# Side chains at a minibinder's interface with a SWIM-type domain protein

The target is a SWIM-type domain-containing protein from Percomorphaceae, and the sequence used may be just one domain of it.

Target sequence: MRSFLPAVAEQLFRDIQKTYQETSQIPNDLLIALKFVFGSCALQALDLVDQHSVTCLTSPSGRKAFQVTGGSGRLYTCFLSCHYCPCPAFAYSVLRRNEGLVCKHILAVYLSRAMAATQQEIVSDQQMSLLLSGTMDP

Starting minibinder, 74 residues: PPPPTLGRRAKHALDLNAFRWILADAAQGGTAATDYFRKDRHHAASASELIAEGRRRIPELERELAEEERRHNQ

This is the structural model for those sequences.
Amino acid sequence: MRSFLPAVAEQLFRDIQKTYQETSQIPNDLLIALKFVFGSCALQALDLVDQHSVTCLTSPSGRKAFQVTGGSGRLYTCFLSCHYCPCPAFAYSVLRRNEGLVCKHILAVYLSRAMAATQQEIVSDQQMSLLLSGTMDP
Amino acid sequence: PPPPTLGRRAKHALDLNAFRWILADAAQGGTAATDYFRKDRHHAASASELIAEGRRRIPELERELAEEERRHNQ
């Protein structure tokens, strides 16, 4: 897998996944580590996970996208394969200022995957192509 | 349904970690922890106020985290 994250973040998600599979919990030490690695968006991402806000969309060709429901009810379609979220925080903090590793939506996707806690939905290849082309926004 | 708890547990765990550092450092005569939190986090106006808050908050946070742990253990 291509990594868009530093090694410490990748190891953190592997540790979360292993511990969650074994105990159905994320230990306090790993919750603390999330905050030190990802800053203020860690708590916001944990709230999104608590609210079951992450849906994995899969098409028959095997392509995946992740939709995250924000606090306002707005849907953000995120792509881990290219490390992208359309939200303003990603555009500003990650892309333009290069100060954040992730936005809260992408972090929630990583966390939900590590916990096997994504909602699942099948979409057609045509719908997936539209999402990838960026036509989901009006 | 019970309220979401990961975010709350994370906040409690972070606060407990911070206060334990503050008290342990102060017990050894250090000021590094209180200097850090007075400068960057605005938790209290003085080092003595931070130490007093830590003494009050640590048992409360320990109870909260223990209760959360009990709910997750079966």

The target's site is mostly helical, with nonpolar I26, L31, I32, F36, L43, L46 and M115 alongside polar Q25, N28, K35, D47 and D50. All structures and binding outcomes here are computed predictions, not measurements. Each step makes substitutions in the parent, the best binder so far, and is compared with it.

## Helix 1 and the target's helical face

What do R9Q and K11H, both in helix 1, do together?

Predicted affinity is lower, so the start remains the parent. Binder R9 hydrogen-bonds to the target's N28 and I26 backbone, while K11 only grazes target L43. The variant cannot be placed reliably. Glutamine may be too short to replace arginine, though the two substitutions are not separated.

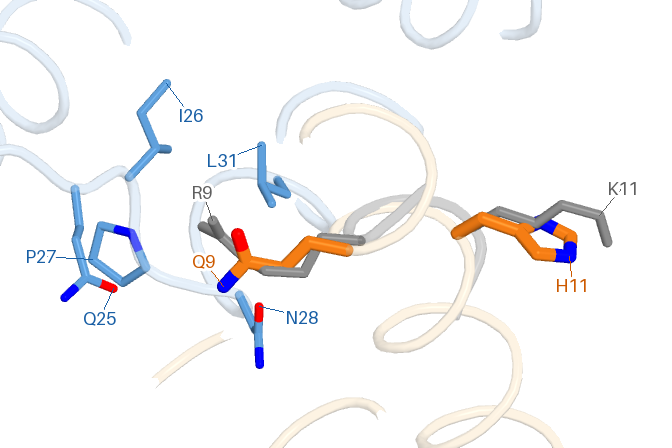
R9Q and K11H on the parent's pose near target I26 and N28, with old side chains gray, new ones orange and target residues blue. Dashes in these pictures mark polar contacts in a single prediction; the text follows the consensus of the predictions, so the two can differ.

How does L14V in helix 1 fare with E68D in helix 3?

The predicted effect is strongly positive, and both are carried forward. Valine keeps leucine's contacts with target I32 and K35 but gives up L43. Position 68 has no lasting contact before or after, so a better fit of the smaller side chain at 14 is the likelier, unproven, cause.

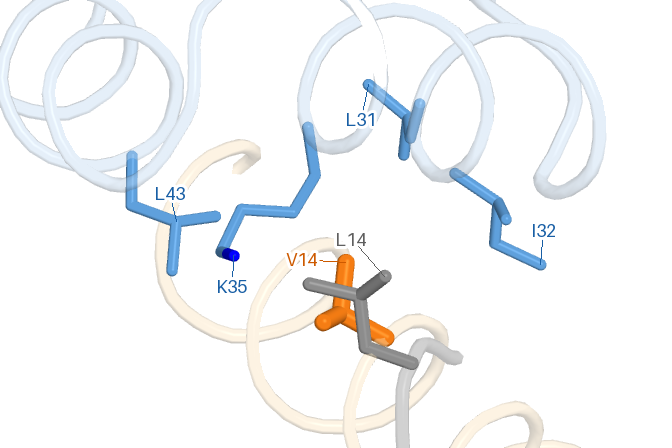
L14V among target L31, I32, K35 and L43.

What follows from L6A, early in helix 1?

Predicted affinity is far lower, and leucine stays. Binder L6 nestles against target I26, L46 and M115, and its backbone hydrogen-bonds to D50. Alanine presumably leaves that nonpolar patch unfilled, and no dependable binding mode emerges.

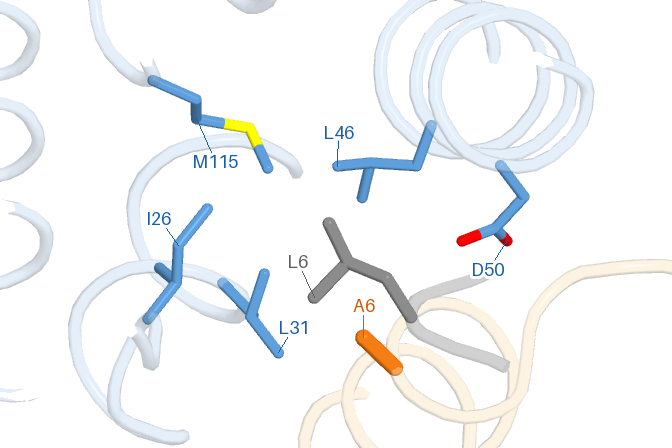
L6A on the parent's pose, with target I26, L46, D50 and M115.

What happens when A13V and V14I each add carbon to helix 1?

The predicted effect is negative, and neither is kept. Position 13 still meets target N28 and I32, while position 14 holds K35 but trades I32 for L43. The extra bulk may seat the helix less well.

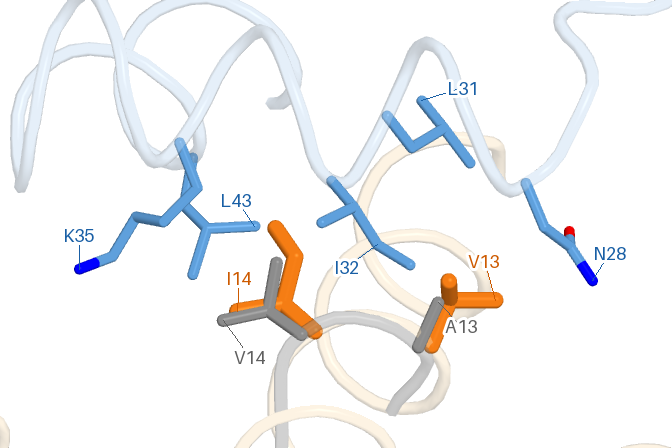
A13V and V14I beside target N28, I32, K35 and L43.

How do N17F in helix 1 and L65T in helix 3 compare with the parent?

They lower predicted affinity and are dropped. Phenylalanine keeps the contact with target I32 and adds F36, but position 65 loses its faint touch on target N28, and binder H72 loses its hydrogen bond and packing with target Q25. Those losses may outweigh the new aromatic contact.

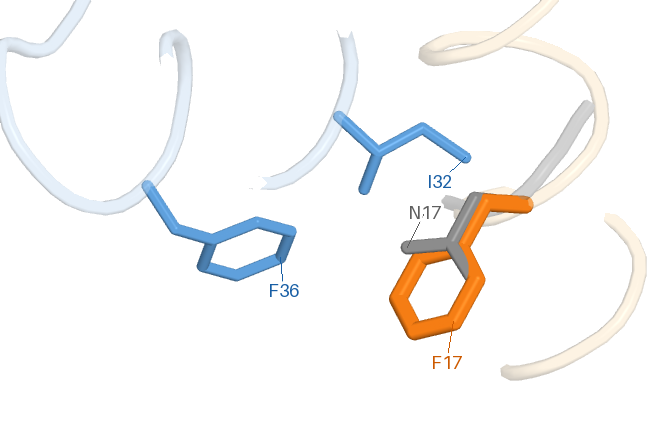
N17F with target I32 and F36.

## Helix 1, from position 6 to position 17

What is the result of R9F with V14D?

Predicted affinity is much lower, leaving the parent unchanged, and the variant's placement is uncertain. Phenylalanine cannot supply arginine's hydrogen bonds to target Q25, N28 and the I26 backbone. Aspartate puts a charge where valine lies against target I32 and K35. Either could be costly.

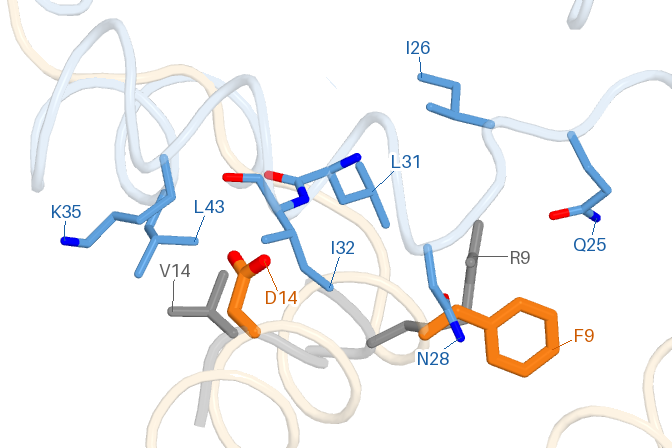
R9F and V14D on the parent's pose, near target Q25, I26, N28, I32 and K35.

What if L6N adds polarity at one position while N17I removes it at another?

The predicted effect is strongly negative, and both are discarded. No convincing complex is modelled. Asparagine seems ill suited to target I26, L46 and M115, consistent with L6A, while the effect of replacing binder N17 beside target I32 remains unresolved.

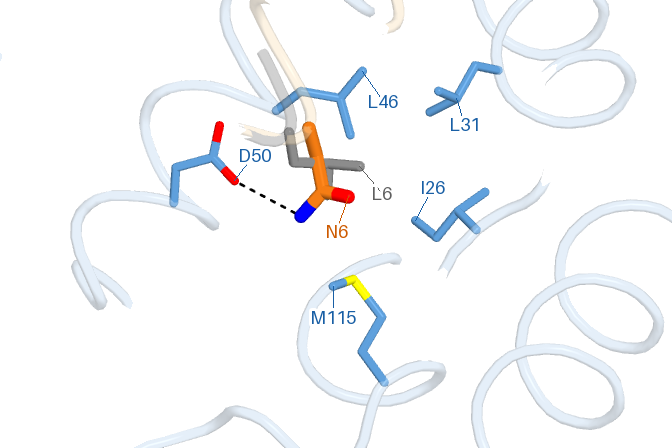
L6N among target I26, L46, D50 and M115.

How does V14E do on its own?

Predicted affinity is far lower, so valine remains. Target K35 might look like a partner for glutamate, but the variant finds no reliable pose. Valine probably uses the lysine's hydrocarbon stem and target I32 as a nonpolar surface, where burying a charge is expensive.

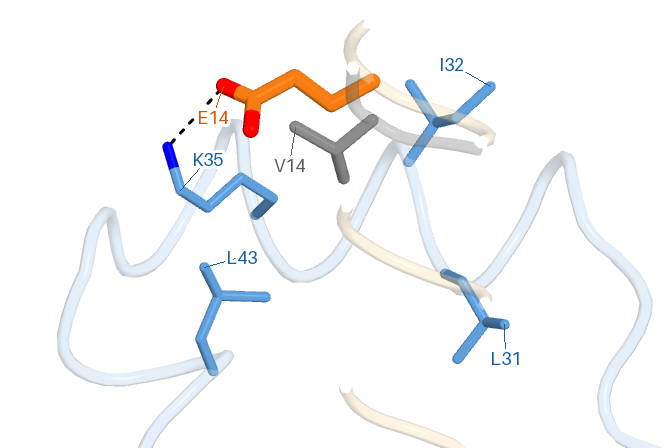
V14E beside target I32 and K35.

What comes of pairing A13K with N17L?

The pair has a large negative predicted effect and is set aside. In the parent, both positions touch target I32, and A13 also meets target N28. A long, charged lysine may not suit that spot, but without a trustworthy structure or separate tests the cause stays open.

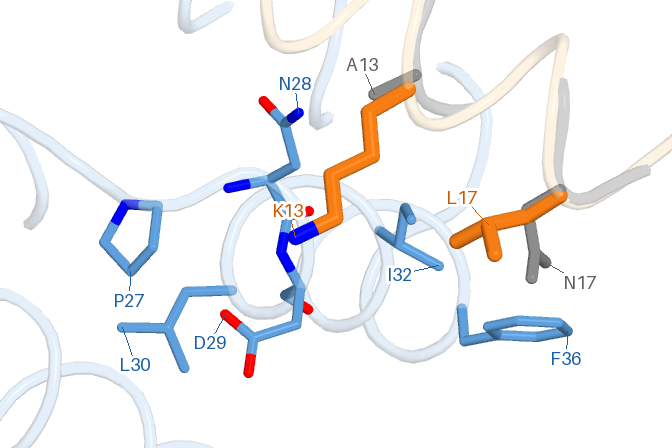
A13K and N17L on the parent's pose, near target N28, D29, I32 and F36.

What does one added hydroxyl, A10S, do?

It makes predicted affinity much lower, and alanine is retained. Binder A10 rests on target L31, whereas the serine variant cannot be positioned with confidence. A hydroxyl here plausibly sheds water without gaining a hydrogen bond in return.

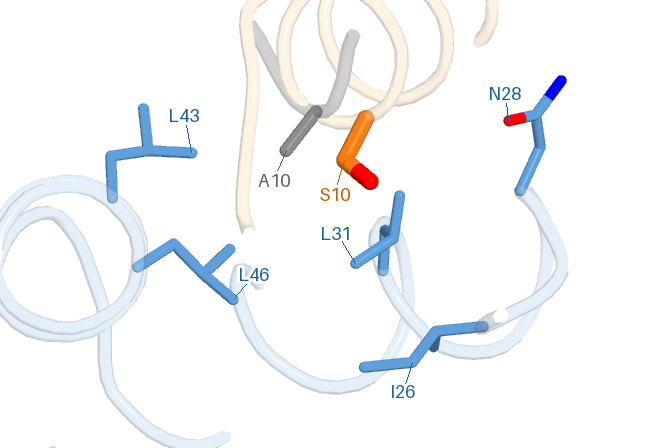
A10S on the parent's pose, with target L31, L43 and L46.

How does V14M, nonpolar and flexible, perform?

The predicted effect is strongly negative, and the parent stands. Methionine touches target K35 but loses I32, and binder T5 loses a hydrogen bond to target D50. Nonpolar character alone appears insufficient at 14, where a longer chain may displace the helix.

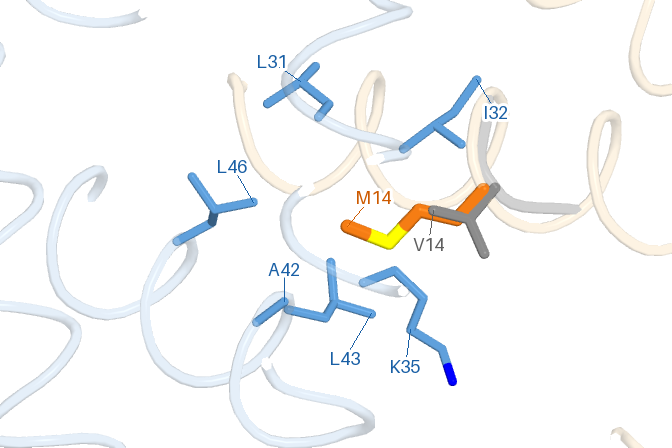
V14M among target I32, K35, A42 and L43.

## Helices 1 and 3

What do K11R in helix 1 and H72M in helix 3 bring?

Predicted affinity is higher, and both join the parent. Arginine preserves the packing on target L43 and salt bridge to D47 that lysine makes by this stage. Methionine stays against target Q25 without histidine's hydrogen bond, and binder T5 loses its hydrogen bond to target D50. These contacts do not explain the gain.

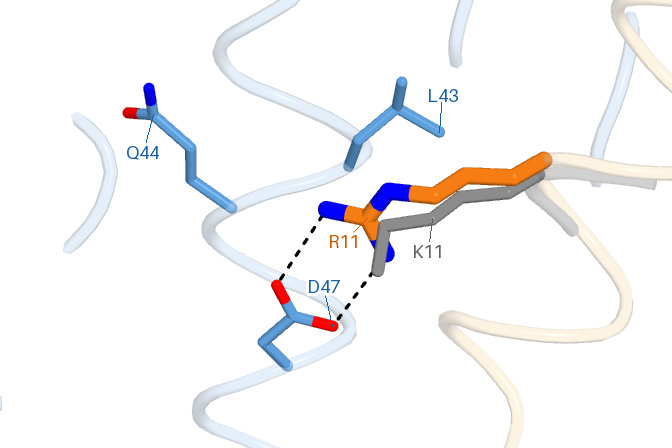
K11R with target L43, Q44 and D47.

Where does V14W with M72T lead?

To far lower predicted affinity, so neither is adopted. The parent's V14 contacts target I32 and K35, and its M72 contacts target Q25, but the variant has no well-defined placement. An oversized tryptophan would fit the pattern at 14, although threonine may contribute.

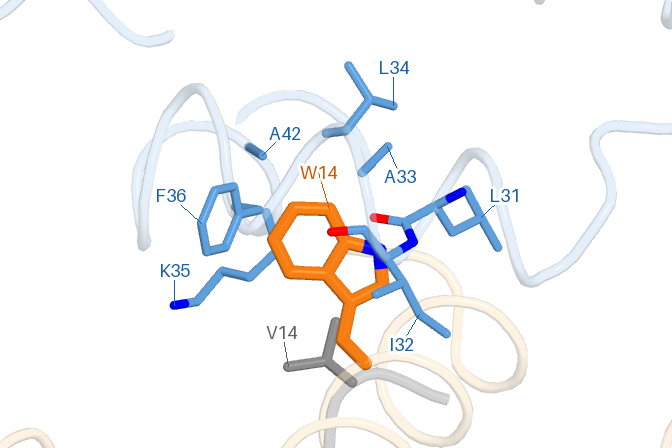
V14W on the parent's pose, near target I32, K35 and F36.

What is the effect of A13Y alone?

The predicted effect is negative, and alanine stays. Tyrosine retains contact with target N28 and I32 and hydrogen-bonds to D29, while the backbone of binder M72 gains a hydrogen bond to target Q25. However, binder Y36 comes away from target F36. Accommodating the ring may cost more than the new bonds return.

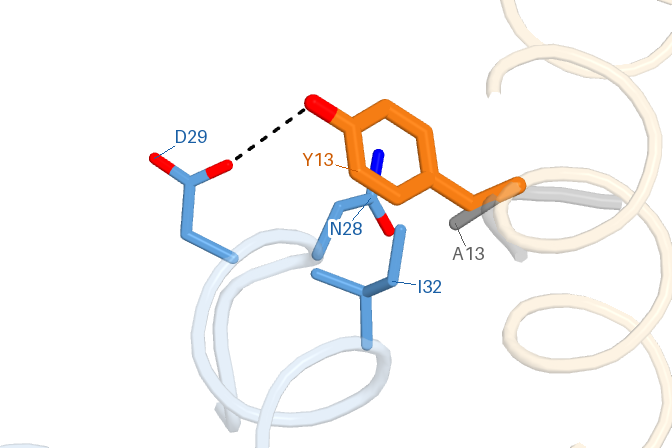
A13Y beside target N28, D29 and I32.

## The binder's loops and position 13

What happens with H43S, in a loop?

Predicted affinity is higher, and serine is carried forward. Neither residue makes a persistent contact with the target, so the interface offers no direct explanation.

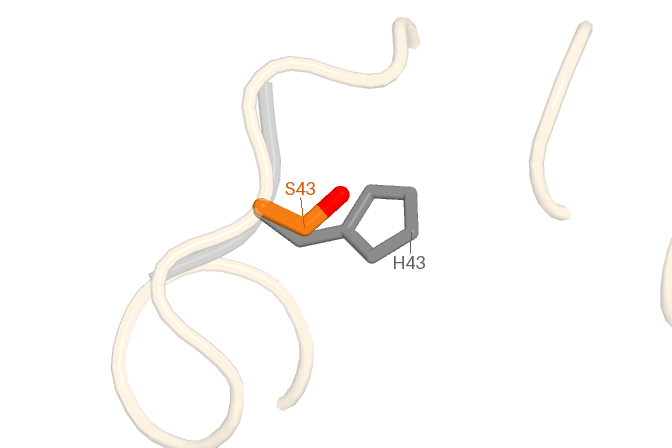
H43S, with no target residue near enough to be drawn.

How does the loop substitution T5R combine with A13V?

The predicted effect is large and negative, and the parent is kept. The binder shifts: position 5 leaves target D50, and position 13 leaves N28 and I32 to brush E99. Binder W21 gains target F36, but binder R9 and V14 lose their packing on target L31 and I32, respectively. A13V kept its contacts when paired with V14I, so it may not cause this shift alone.

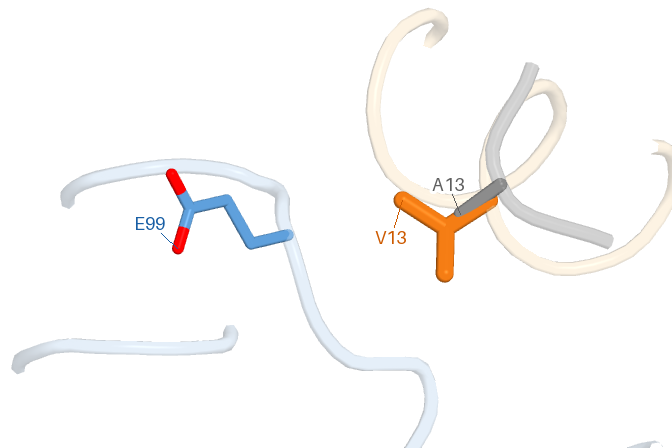
A13V near target E99, with the parent laid onto the new pose.

## The whole interface

The best design carries K11R, L14V, H43S, E68D and H72M. Its predicted affinity is far higher than the start's, and its interface is modelled with confidence.

Final sequence: PPPPTLGRRARHAVDLNAFRWILADAAQGGTAATDYFRKDRHSAASASELIAEGRRRIPELERELAEDERRMNQ

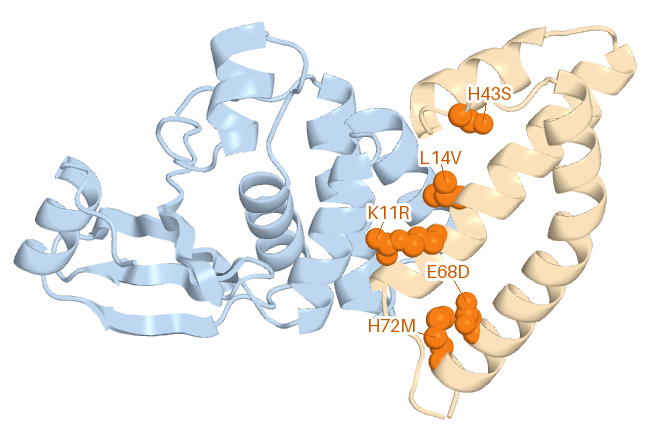
The final complex, with the target pale blue, the binder pale orange and side chains that differ from the start as orange spheres.

The predictions favor a closely fitted helix 1. Its nonpolar face has leucine at 6 against target I26, L46 and M115, alanine at 10 on L31, alanine at 13 on N28 and I32, and compact valine at 14 on I32 and K35.

Around that face, the favored binder hydrogen-bonds to target D50 through the backbone at 6 and 7, and to target I26 and N28 through arginine at 9. Arginine at 11 pairs with target D47, and asparagine at 17 lies on target I32. From the other helices, binder Y36, D40 and M72 meet target F36, K35 and Q25, respectively.

The predictions disfavor shrinking position 6, adding polarity at 10, enlarging 13, and placing charged or long side chains at 14. They also lean against replacing binder R9 or N17, though that evidence comes only from paired substitutions.